Tuning a nanobody against a DUF493 domain-containing protein

The starting design is a 112-residue nanobody (VHH) for which the modelling finds no reliable placement on its target, a DUF493 domain-containing protein from Bacteroidota. All structures and binding effects here are computed, not measured.

Target: MAPSKIPSSDNQEWWDDFKNLLEDQYDFPSLYLFKFIAPKEQMADLKEVFIGNDINVKASSKGKYQSVTSRILVDSSQEIIDIYQRAGSIEGVISL

Starting design: EVQLVESGGGLVQAGGSLRLSCVASGIISDDDLLAWYRQPPGNERDWVATIIEDLTLYADSVKGRFTVSRDNAKNTLYLQMNSLEPEDTATYYCWDLGDDIWGQGTLVTVSS

Predicted complex (target, then binder):
């Protein structure tokens, strides 16, 4: 996936293509690595996407930007998509 | 308008090292999110490494072997690649989030 901004949930063609890619690459259940960057002001919202899962947070020395990494055992491609769409609804979140 | 130019690619044997450079035509700063991506032959671009301020992040496949860095005075982003494997063969691109621009790429070929 070419990263940067997460496409709008309204972009059905893109999300359908992504779902097909995930189903081609993974046999579910599978471990999936999520990695995002956000401005620190958005980190509370981003961490809420991962409630119930372990996360690893790194911050720049000035603390302006932080990353969240979480390795999640997902049951389906749709679970991955739901997480990306929730993260993408947060202003300034970048997927890696 | 900012342009990015990658260089430093070439043919190297497995276990070898290369350092890639990405020179920006405009001024870069610590607030700019810069990244390296790679596109293996016949495949999509994969994320390799990201730097913003002093925060560095790496794909699992390169962690411990690759180091991203930048020199703002030279408007240059670097990727130091050590312990290269044939699976690292790809065209490497730098990317700037702010302008959403890519360089033209530099080819790295790792022979076994």
């Amino acid at each position: 996936m070419a990263p940067s901004k997460i496409p709008s949930s309204d972009n059905q063609e893109w999300w359908d293509d992504f779902k097909n890619l995930l189903e081609d690459q993974y046999d579910f259940p599978s471990l999936y690595l999520f990695k995002f960057i956000a401005p620190k002001e958005q980190m509370a919202d981003l961490k809420e996407v991962f409630i119930g899962n372990d996360i690893n947070v790194k911050a720049s020395s000035k603390g302006k930007y932080q990353s969240v990494t979480s390795r999640i055992l997902v049951d389906s491609s749709q679970e991955i998509i739901d997480i990306y769409q929730r993260a993408g609804s947060i202003e300034g979140v970048i997927s890696l | 308008e900012v342009q990015l130019v990658e260089s430093g690619g070439g043919l190297v044997q497995a276990g070898g090292s290369l350092r890639l450079s990405c020179v920006a035509s405009g001024i870069i700063s610590d607030d700019d999110l810069l990244a390296w991506y790679r596109q293996p032959p016949g495949n999509e671009r994969d994320w390799v490494a990201t730097i913003i301020e002093d925060l560095t992040l790496y794909a699992d496949s390169v962690k411990g072997r690759f180091t991203v860095s930048r020199d703002n005075a030279k408007n240059t982003l670097y990727l130091q690649m050590n312990s290269l494997e044939p699976e690292d063969t790809a065209t490497y691109y730098c990317w700037d989030l702010g302008d959403d621009i890519w360089g033209q790429g530099t080819l790295v070929t790792v022979s076994s």

Numbering runs sequentially along each chain rather than by an antibody scheme. Changes are always in the binder, and each design is built from and compared with the reference, meaning the best design so far.

1. L55F in CDR2 and L97I in CDR3 replace two leucines whose contacts are unknown. With these changes, the binder is predicted to grip more loosely than the starting design. It still has no dependable pose, so contacts cannot explain the drop.

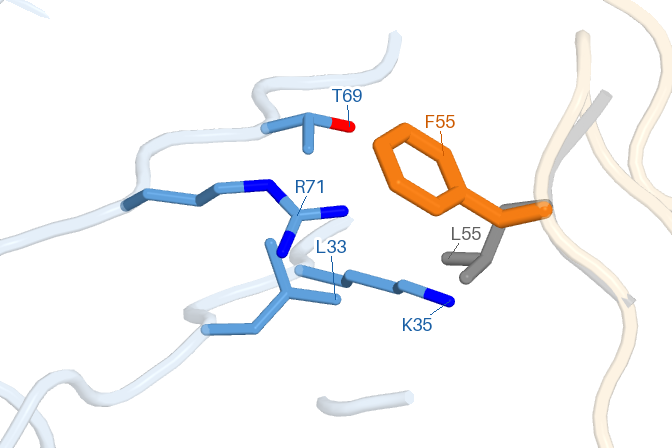
L55F near target L33, K35, T69 and R71, with the old binder overlaid on the new pose (old side chain gray, new orange, target residues blue). The close-ups each come from a single predicted structure, whose polar contacts are dashed; the text goes by what most predictions agree on, which may be fewer bonds.

2. D54A and L55I alter neighboring CDR2 residues, again without known partners. The computed effect is unfavorable. The pair removes a charge and moves a branch point toward the backbone, but the placement remains too uncertain to say which matters.

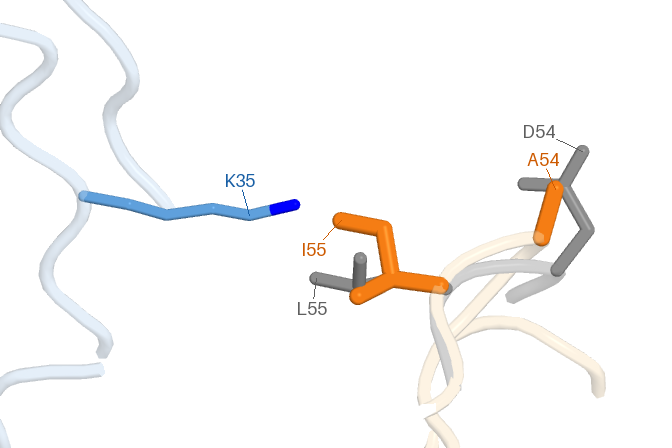
D54A and L55I near target K35, with the old binder overlaid on the new pose.

3. D31N in CDR1 and L55R also go into the unplaced starting design. This form is predicted to perform on a par with the reference, and is not kept. N31 rests against target K58 and A59 and hydrogen-bonds to the A59 backbone, while R55 bonds to the backbone of target L96. Plausible contacts alone evidently do not guarantee a gain.

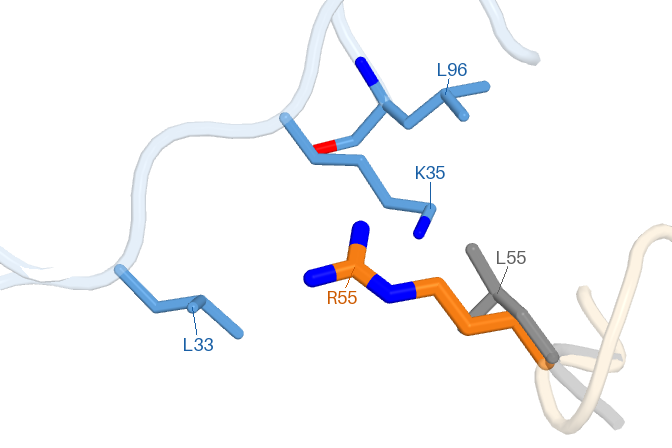
L55R near target L33, K35 and L96, with the old binder overlaid on the new pose.

4. L33I in CDR1 and I52V in CDR2 reshape two aliphatic residues with no assignable contacts. The nanobody becomes a tighter predicted binder, and this is the new reference. I33 meets target I37, and V52 meets target Y65. Compact, beta-branched side chains may suit this hydrophobic patch, though neither change is tested alone.

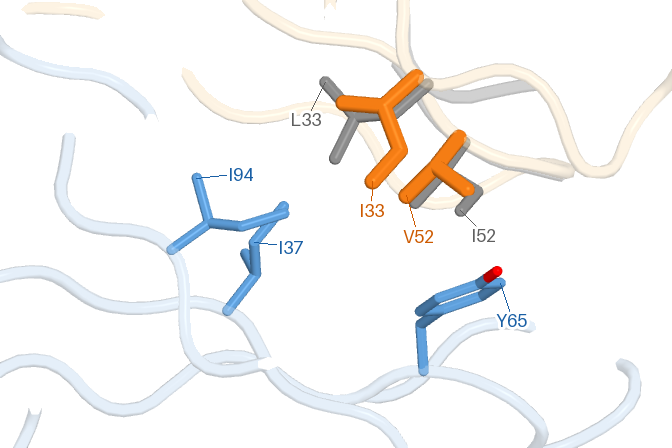
L33I and I52V with target I37, Y65 and I94.

5. L55F comes with L57V. In the reference, L55 lies against target K58, S60 and Q66, and L57 against target S67 and L96. The modelled grip loosens, and the binder loses its defined placement. The ring may fit poorly, or valine may be too short to reach leucine's partners.

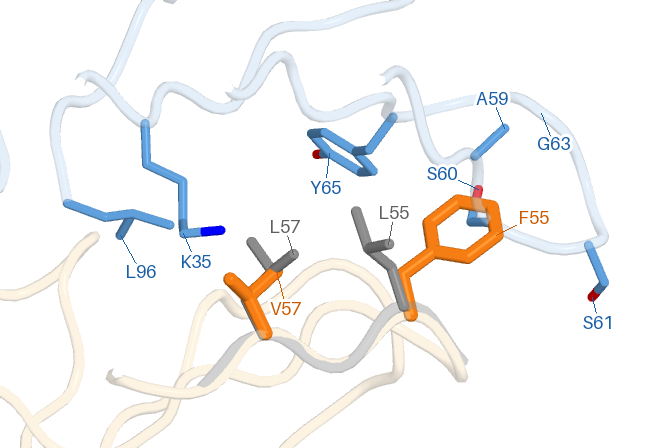
L55F and L57V overlaid on the earlier pose, near target K35, S60, Y65 and L96.

6. L57E alone puts an acid where leucine touches target S67 and L96. The predicted effect is favorable, and the change is kept. E57 retains both contacts, hydrogen-bonds to S67 and forms salt bridges with target K35 and K58. The binder's T56 backbone also gains a hydrogen bond to K58. Glutamate probably works because its methylenes still pack while its carboxylate pairs with the two lysines.

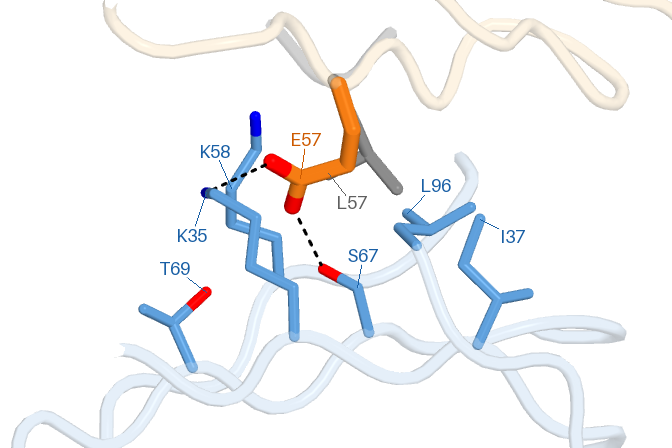
L57E with target K35, K58, S67 and L96.

7. V52W enlarges the residue against target Y65, and E53D shortens one that hydrogen-bonds to target S60 and touches K64. This form is predicted to perform far worse than the reference. No reliable pose remains. Tryptophan may crowd the patch, or aspartate may fall short of S60.

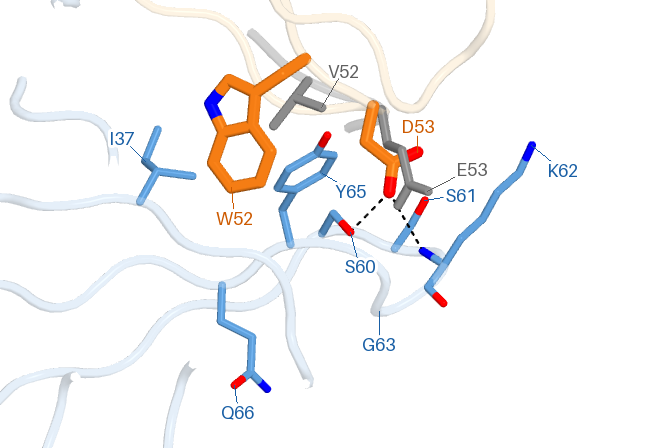
V52W and E53D with target I37, S60, K62 and Y65.

8. T56L and D99R change a residue that bonds to target K58 through its backbone and a CDR3 residue with no lasting contact. Predicted binding tightens, and both carry forward. L56 keeps the backbone bond, and R99 finds no steady partner. Elsewhere, binder D31, I33 and L55 gain contacts with target K64, Y65 and S67, respectively. The new side chains' own contacts do not explain the improvement.

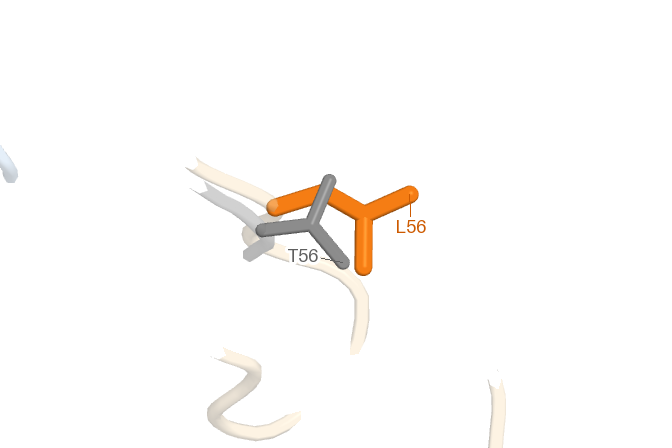
T56L, with no target residue near enough to draw.

9. T50M and L55H replace a threonine against target I37 and a leucine nestled among target K58, S60, Y65, Q66 and S67. The binder is expected to grip far more loosely. Its placement becomes uncertain, perhaps because methionine needs more room or because polar, flat histidine cannot pack as leucine does.

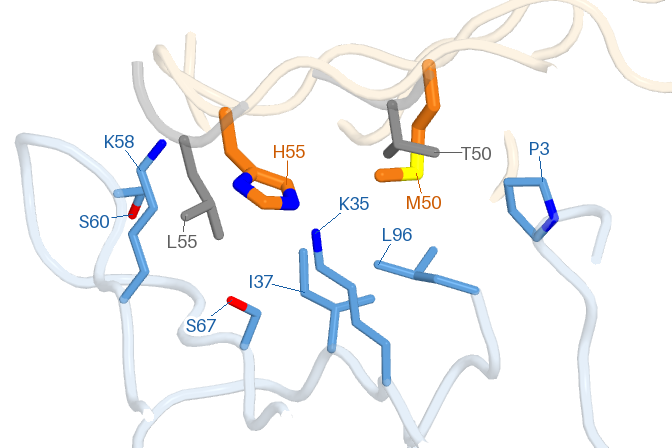
T50M and L55H with target I37, K58, S60 and S67.

10. S29T changes a CDR1 residue with no regular partner, and L97Y changes one touching target I94. The computed effect is favorable, making this the reference. T29 stays uninvolved, whereas Y97 keeps I94, lies against target K5 and bonds to it through its own backbone. Binder W95 and D100 also reach K5, and I33 reaches target I94. The broader aromatic side chain is a plausible contributor, but the pair is never separated.

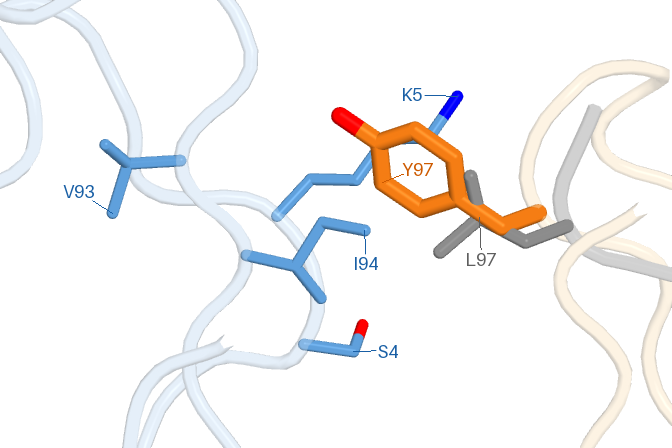
L97Y with target S4, K5, V93 and I94.

11. D54F is paired with L55M. D54 sits against target S60 and S61, hydrogen-bonding to both the backbone and side chain of S61, while L55 touches target K58, S60, Y65 and Q66. Predicted performance falls far below the reference. F54 only leans on S61. M55 touches more target residues but leaves Y65, and binder T50 loses target I37. Extra packing apparently does not replace the polar bonds to this serine loop.

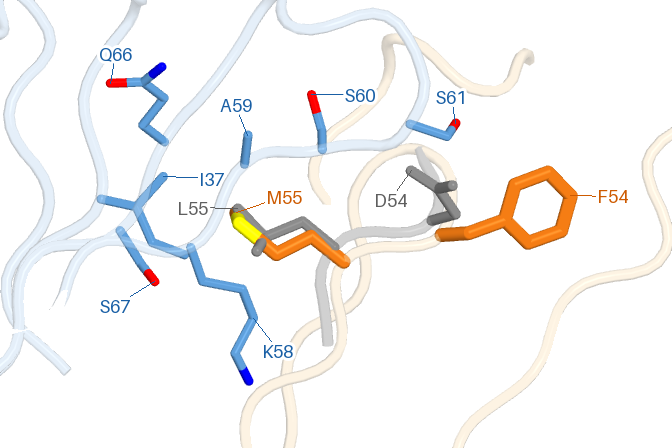
D54F and L55M with target I37, K58, S60, S61 and Q66.

12. V52T and L55R put polar groups in place of the valine on target Y65 and the leucine spanning target K58, S60, Y65 and Q66. The result is a far weaker predicted binder. It adopts a different pose, with T52 just grazing target I37 and L96, and R55 pressed against target K35. Repulsion between those positive charges may contribute. That would depend on context, since L55R is tolerated in design 3.

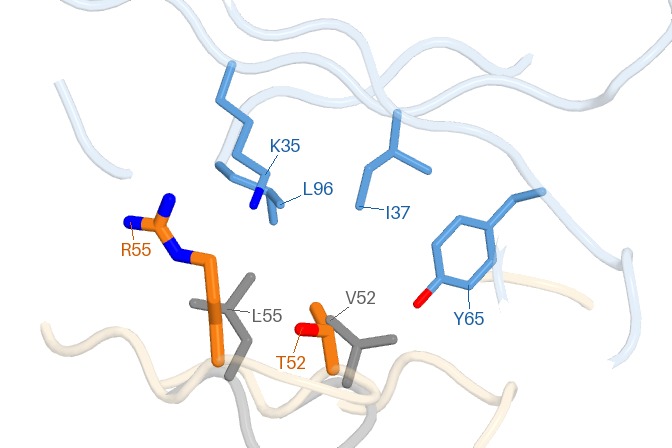
V52T and L55R near target K35, I37, Y65 and L96, with the old binder overlaid on the new pose.

13. D54S and L55M revisit the aspartate bonded to target S61 and the leucine packed beside it. The modelled grip is far looser. S54 keeps only the bond to the S61 backbone, and M55 spreads as in design 11. Binder E53 gains bonds to the target backbone at S61 and K62, but T50 loses target I37, and the Y97 bond and D100 packing with target K5 disappear. A small polar residue does not rescue this pairing, so phenylalanine's bulk is unlikely to be the whole problem in design 11.

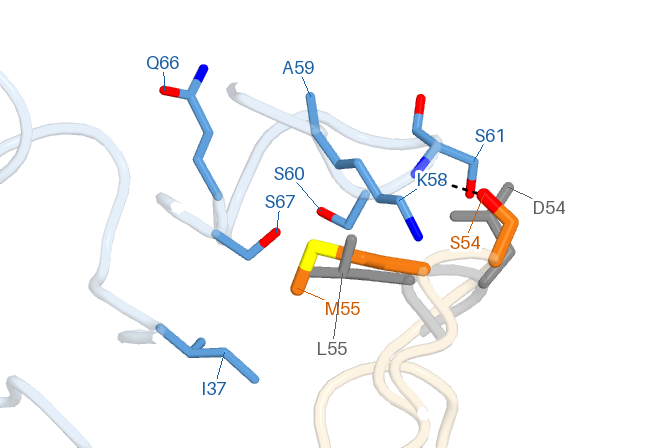
D54S and L55M with target K58, A59, S60, S61 and S67.

14. T50I and D54L make two polar positions hydrophobic, one touching target I37 and L96 and the other bonded to target S61. The predicted effect is strongly unfavorable. I50 keeps its partners, but L54 merely brushes S60 and S61. Binder L55 gains target I37, while several contacts with target K5 go. With L55 unchanged, this strengthens the inference that the D54 hydrogen bonds matter, although T50I could share the blame.

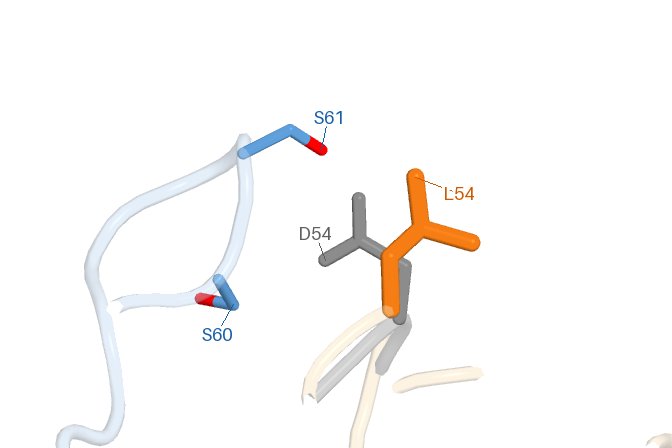
D54L with target S60 and S61.

15. D32T removes a CDR1 charge that has no stable target contact. This form is predicted to do about as well as the reference, which stays. T32 is equally unengaged, probably explaining the tolerance. Binder E53 gains target Y65 as I33 loses it, and L55 picks up target I37.

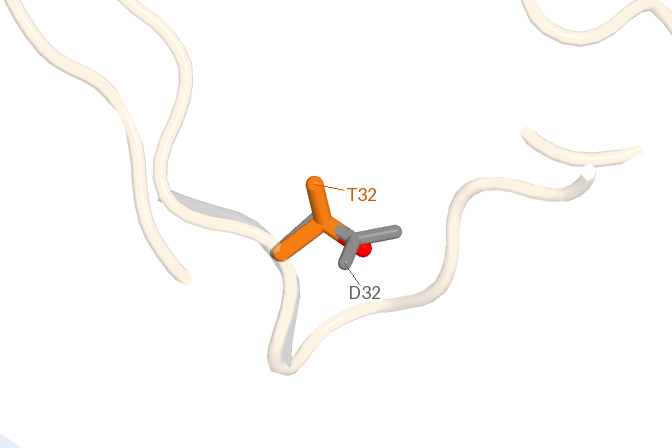
D32T, with no target residue close enough to show.

16. I33S and L55I alter the isoleucine on target Y65 and I94 and the leucine on target K58, S60, Y65 and Q66. The nanobody becomes a weaker binder in the prediction. S33 hardly reaches I94, and I55 trades K58 for target A59. Binder V52 takes over target I37 from T50. Lost hydrophobic packing may outweigh new bonds from E53 and Y97 to the target backbone at K62 and V93.

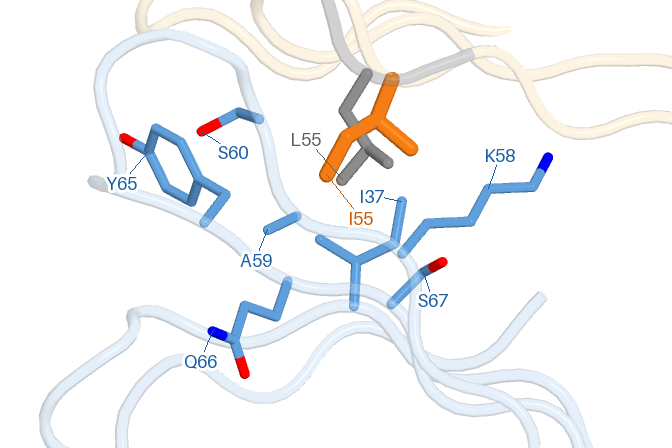
L55I with target K58, A59, S60, Y65 and Q66.

17. D100G removes a CDR3 side chain that touches target K5 and forms a salt bridge with it. The binder is predicted to grip more tightly, and the change is kept. G100 has no steady contact, and the W95 packing and Y97 backbone bond with K5 also go. However, Y97 gains target L96, and binder K63 no longer sits near the like-charged target K35. Glycine may let the binder settle in a way that is worth more than the salt bridge.

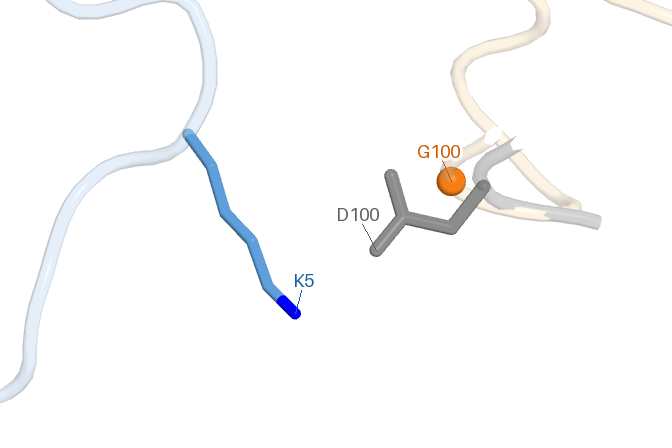
D100G with target K5.

Design 17 is the best overall, with a confidently modelled interface and far better predicted binding than the start. It carries S29T, L33I, I52V, T56L, L57E, L97Y, D99R and D100G.

Final design: EVQLVESGGGLVQAGGSLRLSCVASGIITDDDILAWYRQPPGNERDWVATIVEDLLEYADSVKGRFTVSRDNAKNTLYLQMNSLEPEDTATYYCWDYGRGIWGQGTLVTVSS

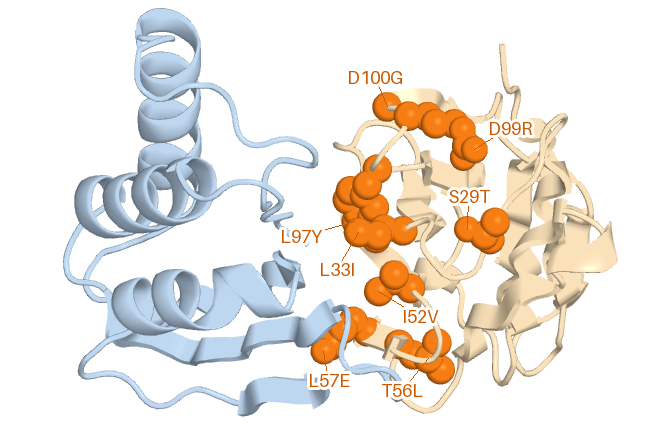
The final complex, with the target pale blue, the binder pale orange and side chains that differ from the start as orange spheres.

For this target, the predictions favor an interface led by CDR2, with acids placed around hydrophobic packing. The clearest preference is glutamate at binder position 57, reaching target K35, K58 and S67. E53 and D54 hydrogen-bond to the target's S60 and S61, and position 56 holds target K58 through its backbone. Binder D31 and D60 add salt bridges to target K64 and R71.

The target's I37, Y65, I94 and L96 patch appears to suit compact side chains at binder positions 33, 50 and 52, with tyrosine at 97. Framework W47 covers target K35 and L96, while Y37 and W102 meet target S4. At position 100, glycine is favored over aspartate despite the lost salt bridge.

The predictions argue against replacing D54 or L55, enlarging positions 50 or 52, or shrinking I33 to serine, though all of these warnings come from paired changes.